Fitting a nanobody to a DUF7673 protein

The starting design is a 118-residue nanobody whose three binding loops, CDR1 to CDR3, rest against helices and neighbouring loops of a DUF7673 domain-containing protein from Burkholderiales. All structures and binding outcomes here are computed predictions, not laboratory measurements.

Target sequence: MLDRPDHRAGLPTPSDEAPMSPDAIEAALTEFDTRSRQATQAGAQAFARLLKLAEERDSGQIPRIARFLAATYNGRAFKFDLFELRAVDIAISDDILCCLDALRWGRADLHTLIPDGDARVRAVIESWGLRWPDGS

Starting binder sequence: QVQLVESGGGLVQAGGSLRLSCAASRSDVLILQIGWYRQAPGKQRELVADILGDTFTTYADSVKGRFTIARDNAKNTAYLQMNSLKPEDTAVYYCNANVLVGDFEELWGQGTQVTVSS

Computed backbone of the complex, before any changes:
């Protein structure tokens, strides 16, 4: 009956799989690098737009942007409620998604992609009254 | 209006060094990304180096270890230090930047000739 797939259903033995060719490996690494750099650049532009809004505007949406920026700066200290994506203009939610695409690749923290971004994000956190956990 | 002002090109012997500069004409705009492309006669324009934000750099493989990009945010200026120059580096070098003015705009410098003699 069996060589059952058995205990190994979906898992081929090492000798059954041909390794990727050196050319295929190089092409995959190149695609990964290209995608991650493009996403990082687009996310940096989106982050810069959101940061500018949080620094310069005072509409009902801006606290939601400020909470997002804080969460990207220190996700342990600040949380972002995903349902806030429904409570902002499409252009803002598009920019948040761009930032998330950059963030998941992990090439850099978003605030480091903005000239003087560490100080600017910390100023937004302070100006919108966002509190570090434990009041520190 | 923001313009990119370039300087620093010229003629140099192989093995020599040059430093290119690119400055924004206004200090009150955000330059998110700035760098250089180059174009040799009969060839396509190619990325040489750029810097996104303060520290996120990208280099063409052909220049890694020889060229270094840096920026001075107080002067809205980027620098490309080009060491160990080769005849193959001969090209027109174009400063390129993404700047935030309302929305993002891509700017190009006028180009700076770099010639490396053998």
């Amino acid at each position: 009956m069996l060589d059952r797939p058995d205990h190994r259903a979906g898992l081929p033995t090492p000798s059954d799989e041909a390794p990727m060719s050196p050319d295929a490996i190089e092409a995959a690494l190149t695609e990964f690098d290209t995608r991650s750099r493009q996403a990082t650049q687009a996310g940096a532009q989106a982050f810069a737009r959101l940061l500018k809004l949080a620094e310069e505007r005072d509409s009902g949406q801006i606290p939601r942007i400020a909470r997002f920026l804080a969460a990207t700066y220190n996700g342990r200290a600040f949380k972002f409620d995903l349902f806030e994506l429904r409570a902002v203009d499409i252009a803002i939610s598009d920019d948040i998604l761009c930032c998330l695409d950059a963030l998941r690749w992990g090439r850099a923290d978003l605030h480091t992609l903005i000239p003087d971004g560490d100080a600017r994000v910390r100023a937004v956190i302070e100006s919108w009254g966002l509190r570090w956990p434990d009041g520190s | 209006q923001v313009q990119l002002v370039e300087s620093g090109g010229g003629l140099v012997q192989a093995g020599g060094s040059l430093r290119l500069s690119c400055a924004a004409s206004r200090s009150d705009v955000l330059i998110l990304q700035i760098g250089w492309y180059r174009q040799a006669p009969g060839k396509q324009r190619e990325l040489v180096a750029d810097i996104l934000g303060d520290t996120f750099t990208t280099y063409a493989d052909s220049v890694k270890g020889r060229f270094t990009i840096a920026r001075d945010n107080a002067k809205n200026t980027a620098y490309l230090q080009m060491n160990s120059l080769k005849p193959e580096d001969t090209a027109v070098y174009y400063c390129n930047a993404n700047v935030l003015v309302g929305d993002f705009e891509e700017l190009w410098g006028q180009g700076t000739q770099v010639t490396v003699s053998s």

Numbering runs sequentially along each chain rather than following an antibody scheme. The binder's L32 and L52 lie between the target's T40 to Q45 stretch and its L113 and I114. Around them, binder L30 meets target P115, F56 covers target T40, R107 and L113, and F104 leans on target Q45 and A48. The binder's Q33, T58 and D54 hydrogen bond to target Q41, R37 and the D116 backbone respectively, while D103 forms a salt bridge with target R49.

Each round makes substitutions in the best binder so far, called the baseline.

Round 1. Does I to S at position 31, with D to L at position 103, improve on the baseline?

Prediction: No, it is a step backward. Leucine at 103 cannot keep the salt bridge to target R49 and finds no lasting replacement. Position 31 only grazes target P115 before and after. Either substitution could be responsible, and both are dropped.

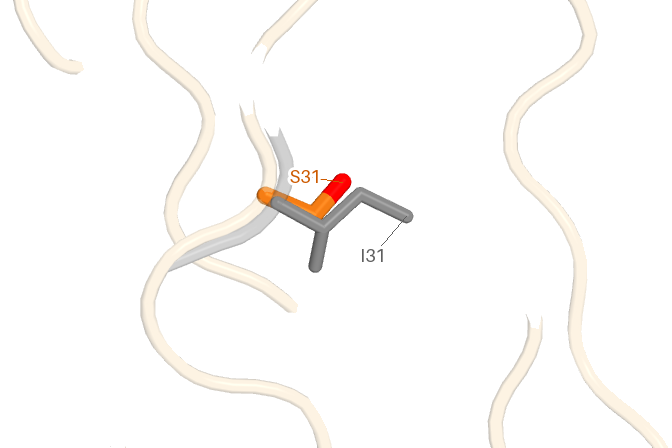
I to S at position 31, with the old side chain gray and the new one orange; target residues, blue in other close-ups, are too distant to appear. Each close-up shows one of several predicted models, with close polar atoms joined by dashes; the description keeps to bonds found in a majority of the models.

Round 2. Does L to T at position 30, with T to V at position 55, compromise recognition of the target?

Prediction: No, modelled recognition improves, and both substitutions enter the baseline. The smaller T30 still rests on target P115, and position 55, previously without a steady partner, brushes target T112. Binder N73 gains a hydrogen bond to target D116 and binder L100 settles against target A48, so the benefit may be indirect. The salt bridge from binder D103 disappears, suggesting it is dispensable.

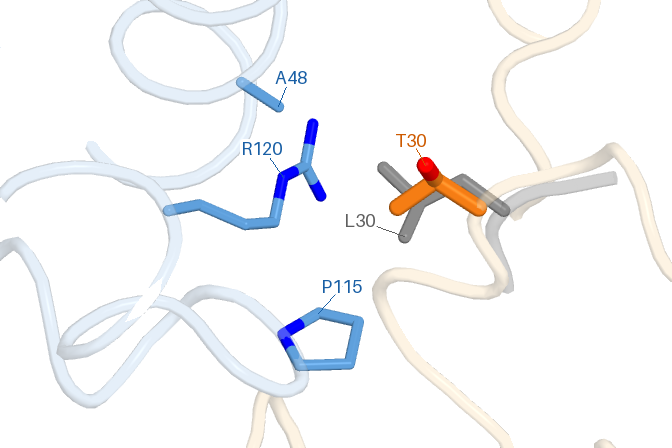
L to T at position 30, beside target A48, P115 and R120.

Round 3. Is a variant with L to Y at position 52 and F to T at position 56 worse than the baseline?

Prediction: Yes, it is far worse. Both original side chains lie against target T40 and L113, whereas the variant cannot be placed reliably. Tyrosine may crowd this patch, or threonine may cover too little of it.

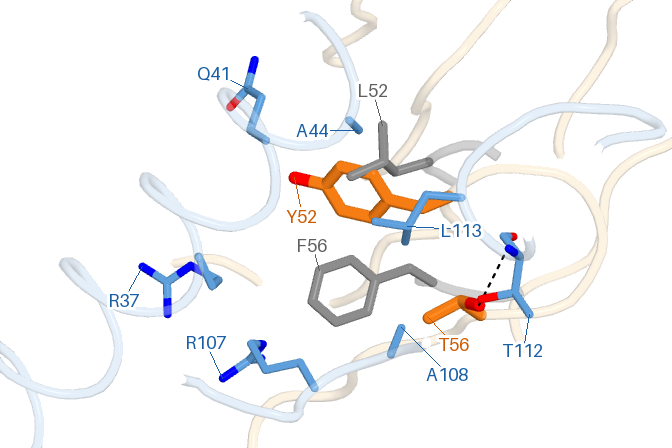
L to Y at position 52 and F to T at position 56, with target residues including Q41, A44, R107 and L113.

Round 4. Does T to Y at position 30, with G to L at position 53, favor or disfavor predicted binding?

Prediction: It strongly disfavors it. Y30 keeps the contact with target P115 and adds a hydrogen bond to the target's L113 backbone. L53 presses on that same L113, where glycine only skimmed target T112 to P115. But the binder shifts, its L32 losing target Q45 and I114 and its L52 losing target A44. The added bulk plausibly levers the central contacts apart.

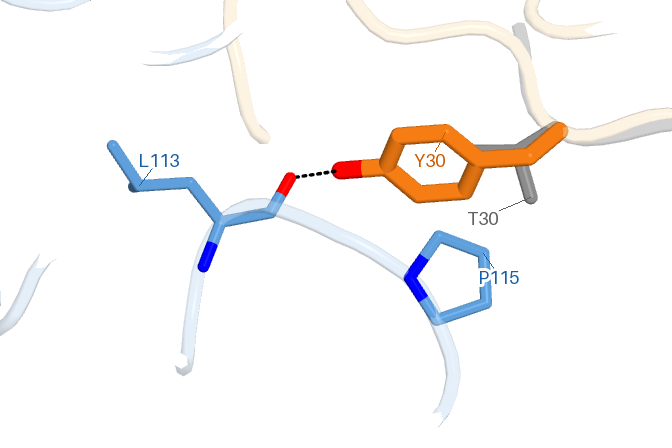
T to Y at position 30 near target L113 and P115, with the old binder laid onto the new pose.

Round 5. Is I to V at position 31, with V to L at position 101, an improvement?

Prediction: Yes, and both are carried forward. V31 grazes target P115 as isoleucine did, while position 101 gives up a faint touch on target K52. Neighbouring binder L100 gains contact with target R49, which may help, but the substituted residues' own contacts do not explain the gain.

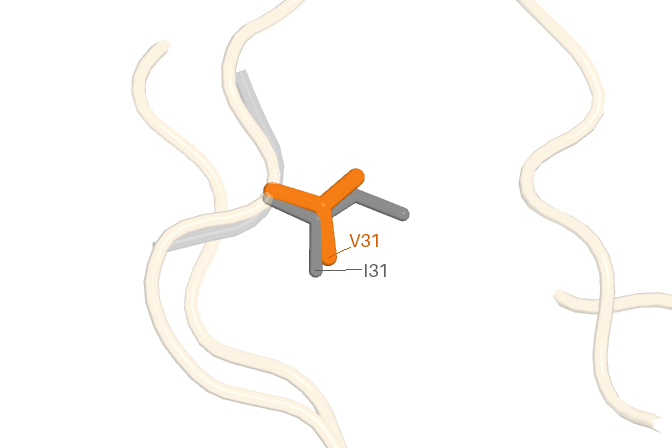
I to V at position 31, with no target residue near enough to draw.

Round 6. Does recognition suffer with D to Y at position 54 and L to Y at position 101?

Prediction: Yes, modelled recognition is severely compromised, and no dependable pose emerges. In the baseline, D54 sits on target P115 and hydrogen bonds to the backbones of target T112 and D116, despite the latter's like charge. Binder L101 has no steady partner, so disrupting the compact aspartate's fit seems the likelier cause.

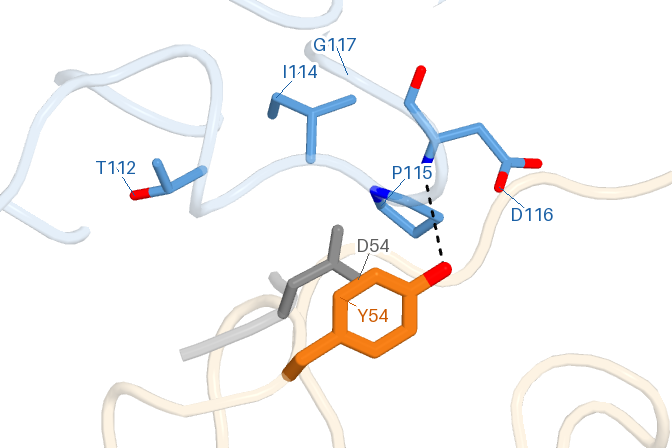
D to Y at position 54, with target T112, I114, P115, D116 and G117.

Round 7. Does G to P at position 53, with F to A at position 104, make the design worse?

Prediction: Yes, much worse, leaving its position on the target uncertain. Proline restricts the backbone where glycine ran alongside target T112 to P115, and alanine removes the ring that covered target Q45 and A48. Either could undo the fit.

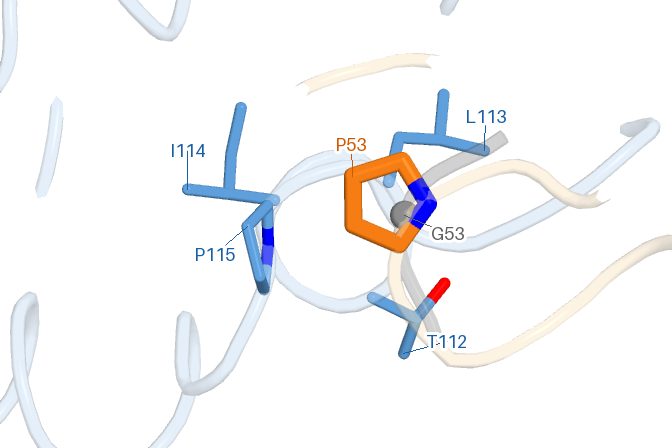
G to P at position 53 near target T112 to P115, with the variant laid onto the baseline pose.

Round 8. Is predicted binding favored or disfavored by F to L at position 56 and G to D at position 102?

Prediction: It is favored, and the pair joins the baseline. L56 retains the nonpolar contact with target L113 while letting go of target T40 and R107. Position 102 has no lasting target contact in either form. The contacts leave the gain unexplained, though they show that position 56 can do without a ring.

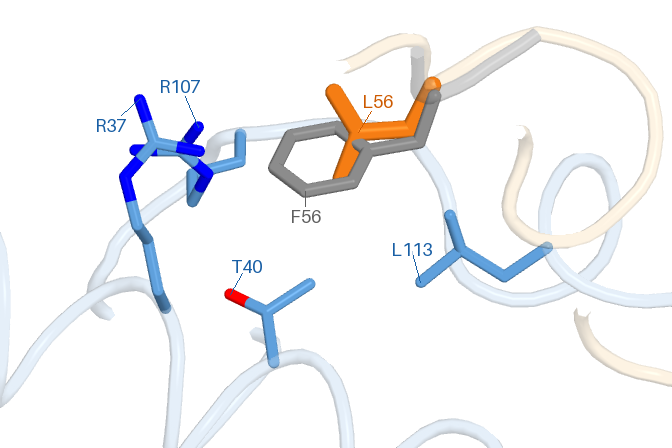
F to L at position 56, with target R37, T40, R107 and L113.

Round 9. Does L to T at position 32, with T to Y at position 58, improve the design?

Prediction: No, it falls behind. Where leucine fitted against target A44, Q45 and I114, the shorter, more polar threonine hardly reaches them. Y58 lies against target R37 but loses the hydrogen bond to it. Binder T30 and D54 also slip off target P115, suggesting a disturbance beyond the substituted sites.

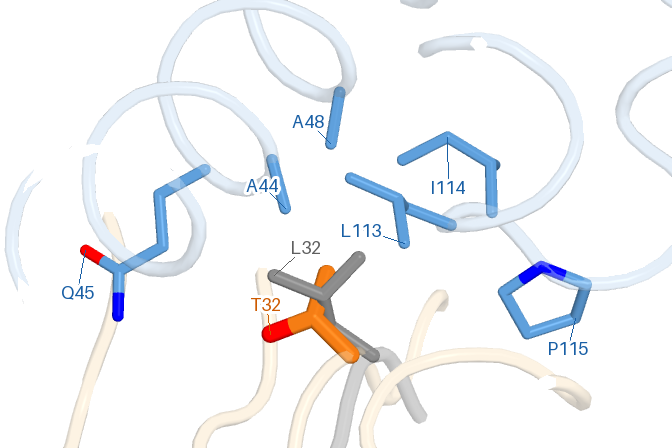
L to T at position 32, with target residues including A44, Q45 and I114.

Round 10. Does G to E at position 53, with V to M at position 55, compromise recognition?

Prediction: Yes, computed recognition falls sharply, with no trustworthy placement. Glutamate brings bulk and charge to where glycine skirted the target's nonpolar L113, I114 and P115, probably a poor match. Methionine may also fit less neatly than valine, which in the baseline rests on target T112.

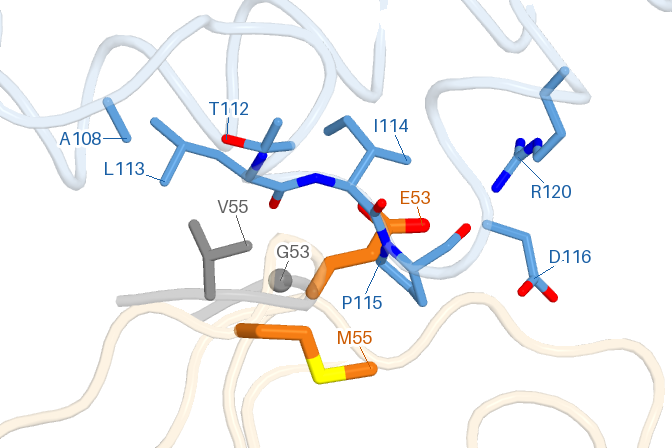
G to E at position 53 and V to M at position 55 near target T112 to D116, with the variant laid onto the baseline pose.

Round 11. Is the design worse with T to F at position 30 and F to S at position 104?

Prediction: Yes, by a wide margin. F30 spreads beyond target P115 onto A48, I114 and R120, but forfeits the baseline threonine's hydrogen bond to that arginine. S104 trades the ring's cover of target Q45 and A48 for a hydrogen bond to target R49, and binder L32 loses target I114. The new contacts apparently cannot repay these losses.

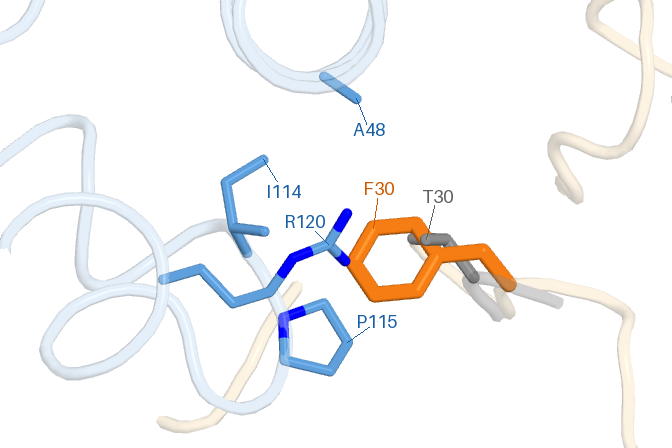
T to F at position 30, with target A48, I114, P115 and R120.

Round 12. Does V to I at position 55, with F to Y at position 104, help or hinder predicted binding?

Prediction: It hinders it. I55 rests on target T112 just as valine did. Y104 stays on target Q45 and hydrogen bonds to its backbone, but exchanges target A48 for R49. Losing that nonpolar contact may matter, although the contacts give no clear explanation.

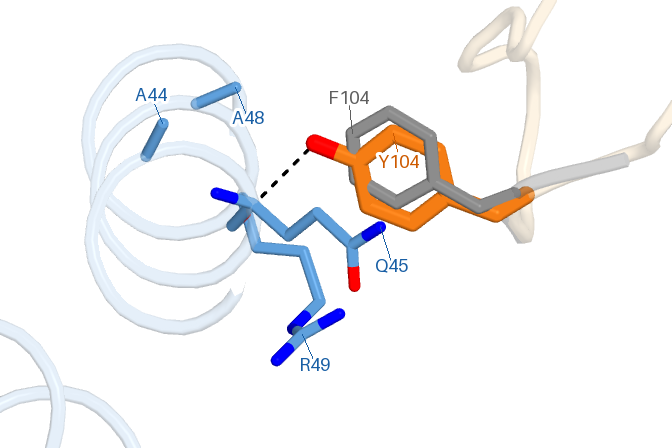
F to Y at position 104, with target A44, Q45, A48 and R49.

Round 13. Is L to D at position 32, with N to D at position 98, an advance on the baseline?

Prediction: No, it is a large step backward. D32 hydrogen bonds to target Q45, and D98 to target Q41 and Q45, which asparagine only brushed. However, leucine's fit against target A44 and I114 is gone, as are the bonds from binder Q33 to target Q41 and binder D54 to target D116. Drawing charged groups out of water onto a partly nonpolar surface probably costs more than the new bonds return.

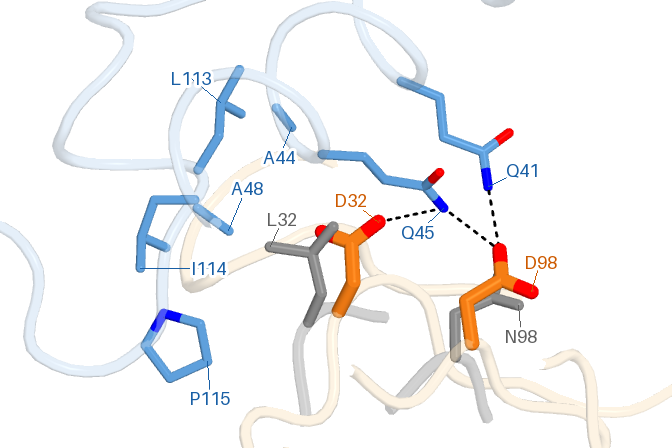
L to D at position 32 and N to D at position 98, with target residues including Q41, A44, Q45 and I114.

Round 14. Is recognition compromised by V to F at position 55 and N to Y at position 98?

Prediction: Yes, it is expected to suffer. F55 reaches beyond target T112 to A108 and L113, while position 98 still only skims target Q41 and Q45. Binder D54 loses its backbone bond to target T112, and both it and binder T30 come off target P115. The larger residue at 55 may be displacing its neighbour.

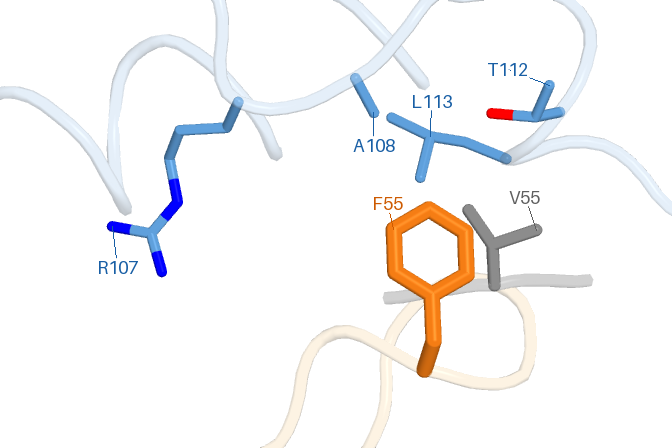
V to F at position 55, with target R107, A108, T112 and L113.

Round 15. Does a variant with G to F at position 53 and N to D at position 98 fare worse than the baseline?

Prediction: Yes, far worse. F53 turns glycine's light touch into direct packing against target L113, I114 and P115, and D98 again bonds to target Q41 and Q45. Meanwhile binder T30 loses its bond to target R120, and binder D54 loses its hold on target T112 and P115. The ring plausibly acts as a wedge.

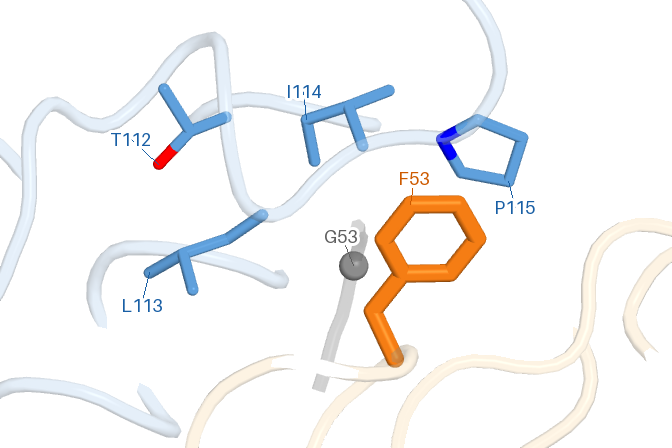
G to F at position 53, with target T112, L113, I114 and P115.

The best design is therefore the baseline from round 8, predicted to bind far better than the start, with a confidently modelled interface. It carries L to T at position 30, I to V at 31, T to V at 55, F to L at 56, V to L at 101 and G to D at 102.

Final binder sequence: QVQLVESGGGLVQAGGSLRLSCAASRSDVTVLQIGWYRQAPGKQRELVADILGDVLTTYADSVKGRFTIARDNAKNTAYLQMNSLKPEDTAVYYCNANVLLDDFEELWGQGTQVTVSS

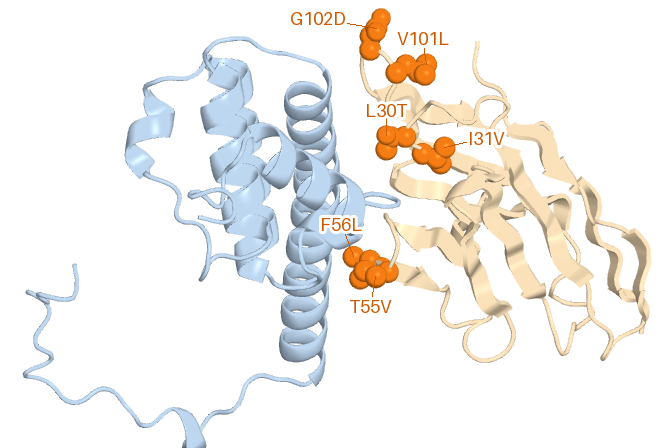
The final complex, with the target pale blue, the binder pale orange and side chains that differ from the start as orange spheres.

What does this target want from a binder? Substitutions always come in pairs here, so preferences at single positions are inferences. The predictions favor a nonpolar centre, with binder leucines at 32, 52 and 56 covering target A44, L113 and I114, flanked by binder L100 and F104 around target A48. Along the target's T112 to R120 stretch they favor compact binder residues: threonine at 30, glycine at 53, aspartate at 54 and valine at 55. Hydrogen bonds from binder Q33, T58 and N73, and framework R71 resting on target P115, complete the interface.

The predictions argue against replacing the binder's G53, since every variant that does so fares far worse. They also disfavor designs with polar residues at 32, aromatic rings at 30, 52 or 54, side chains larger than valine at 55, or any tested replacement for F104. Extra contacts tend not to pay when the central packing or the hydrogen bonds of binder D54 are lost in exchange.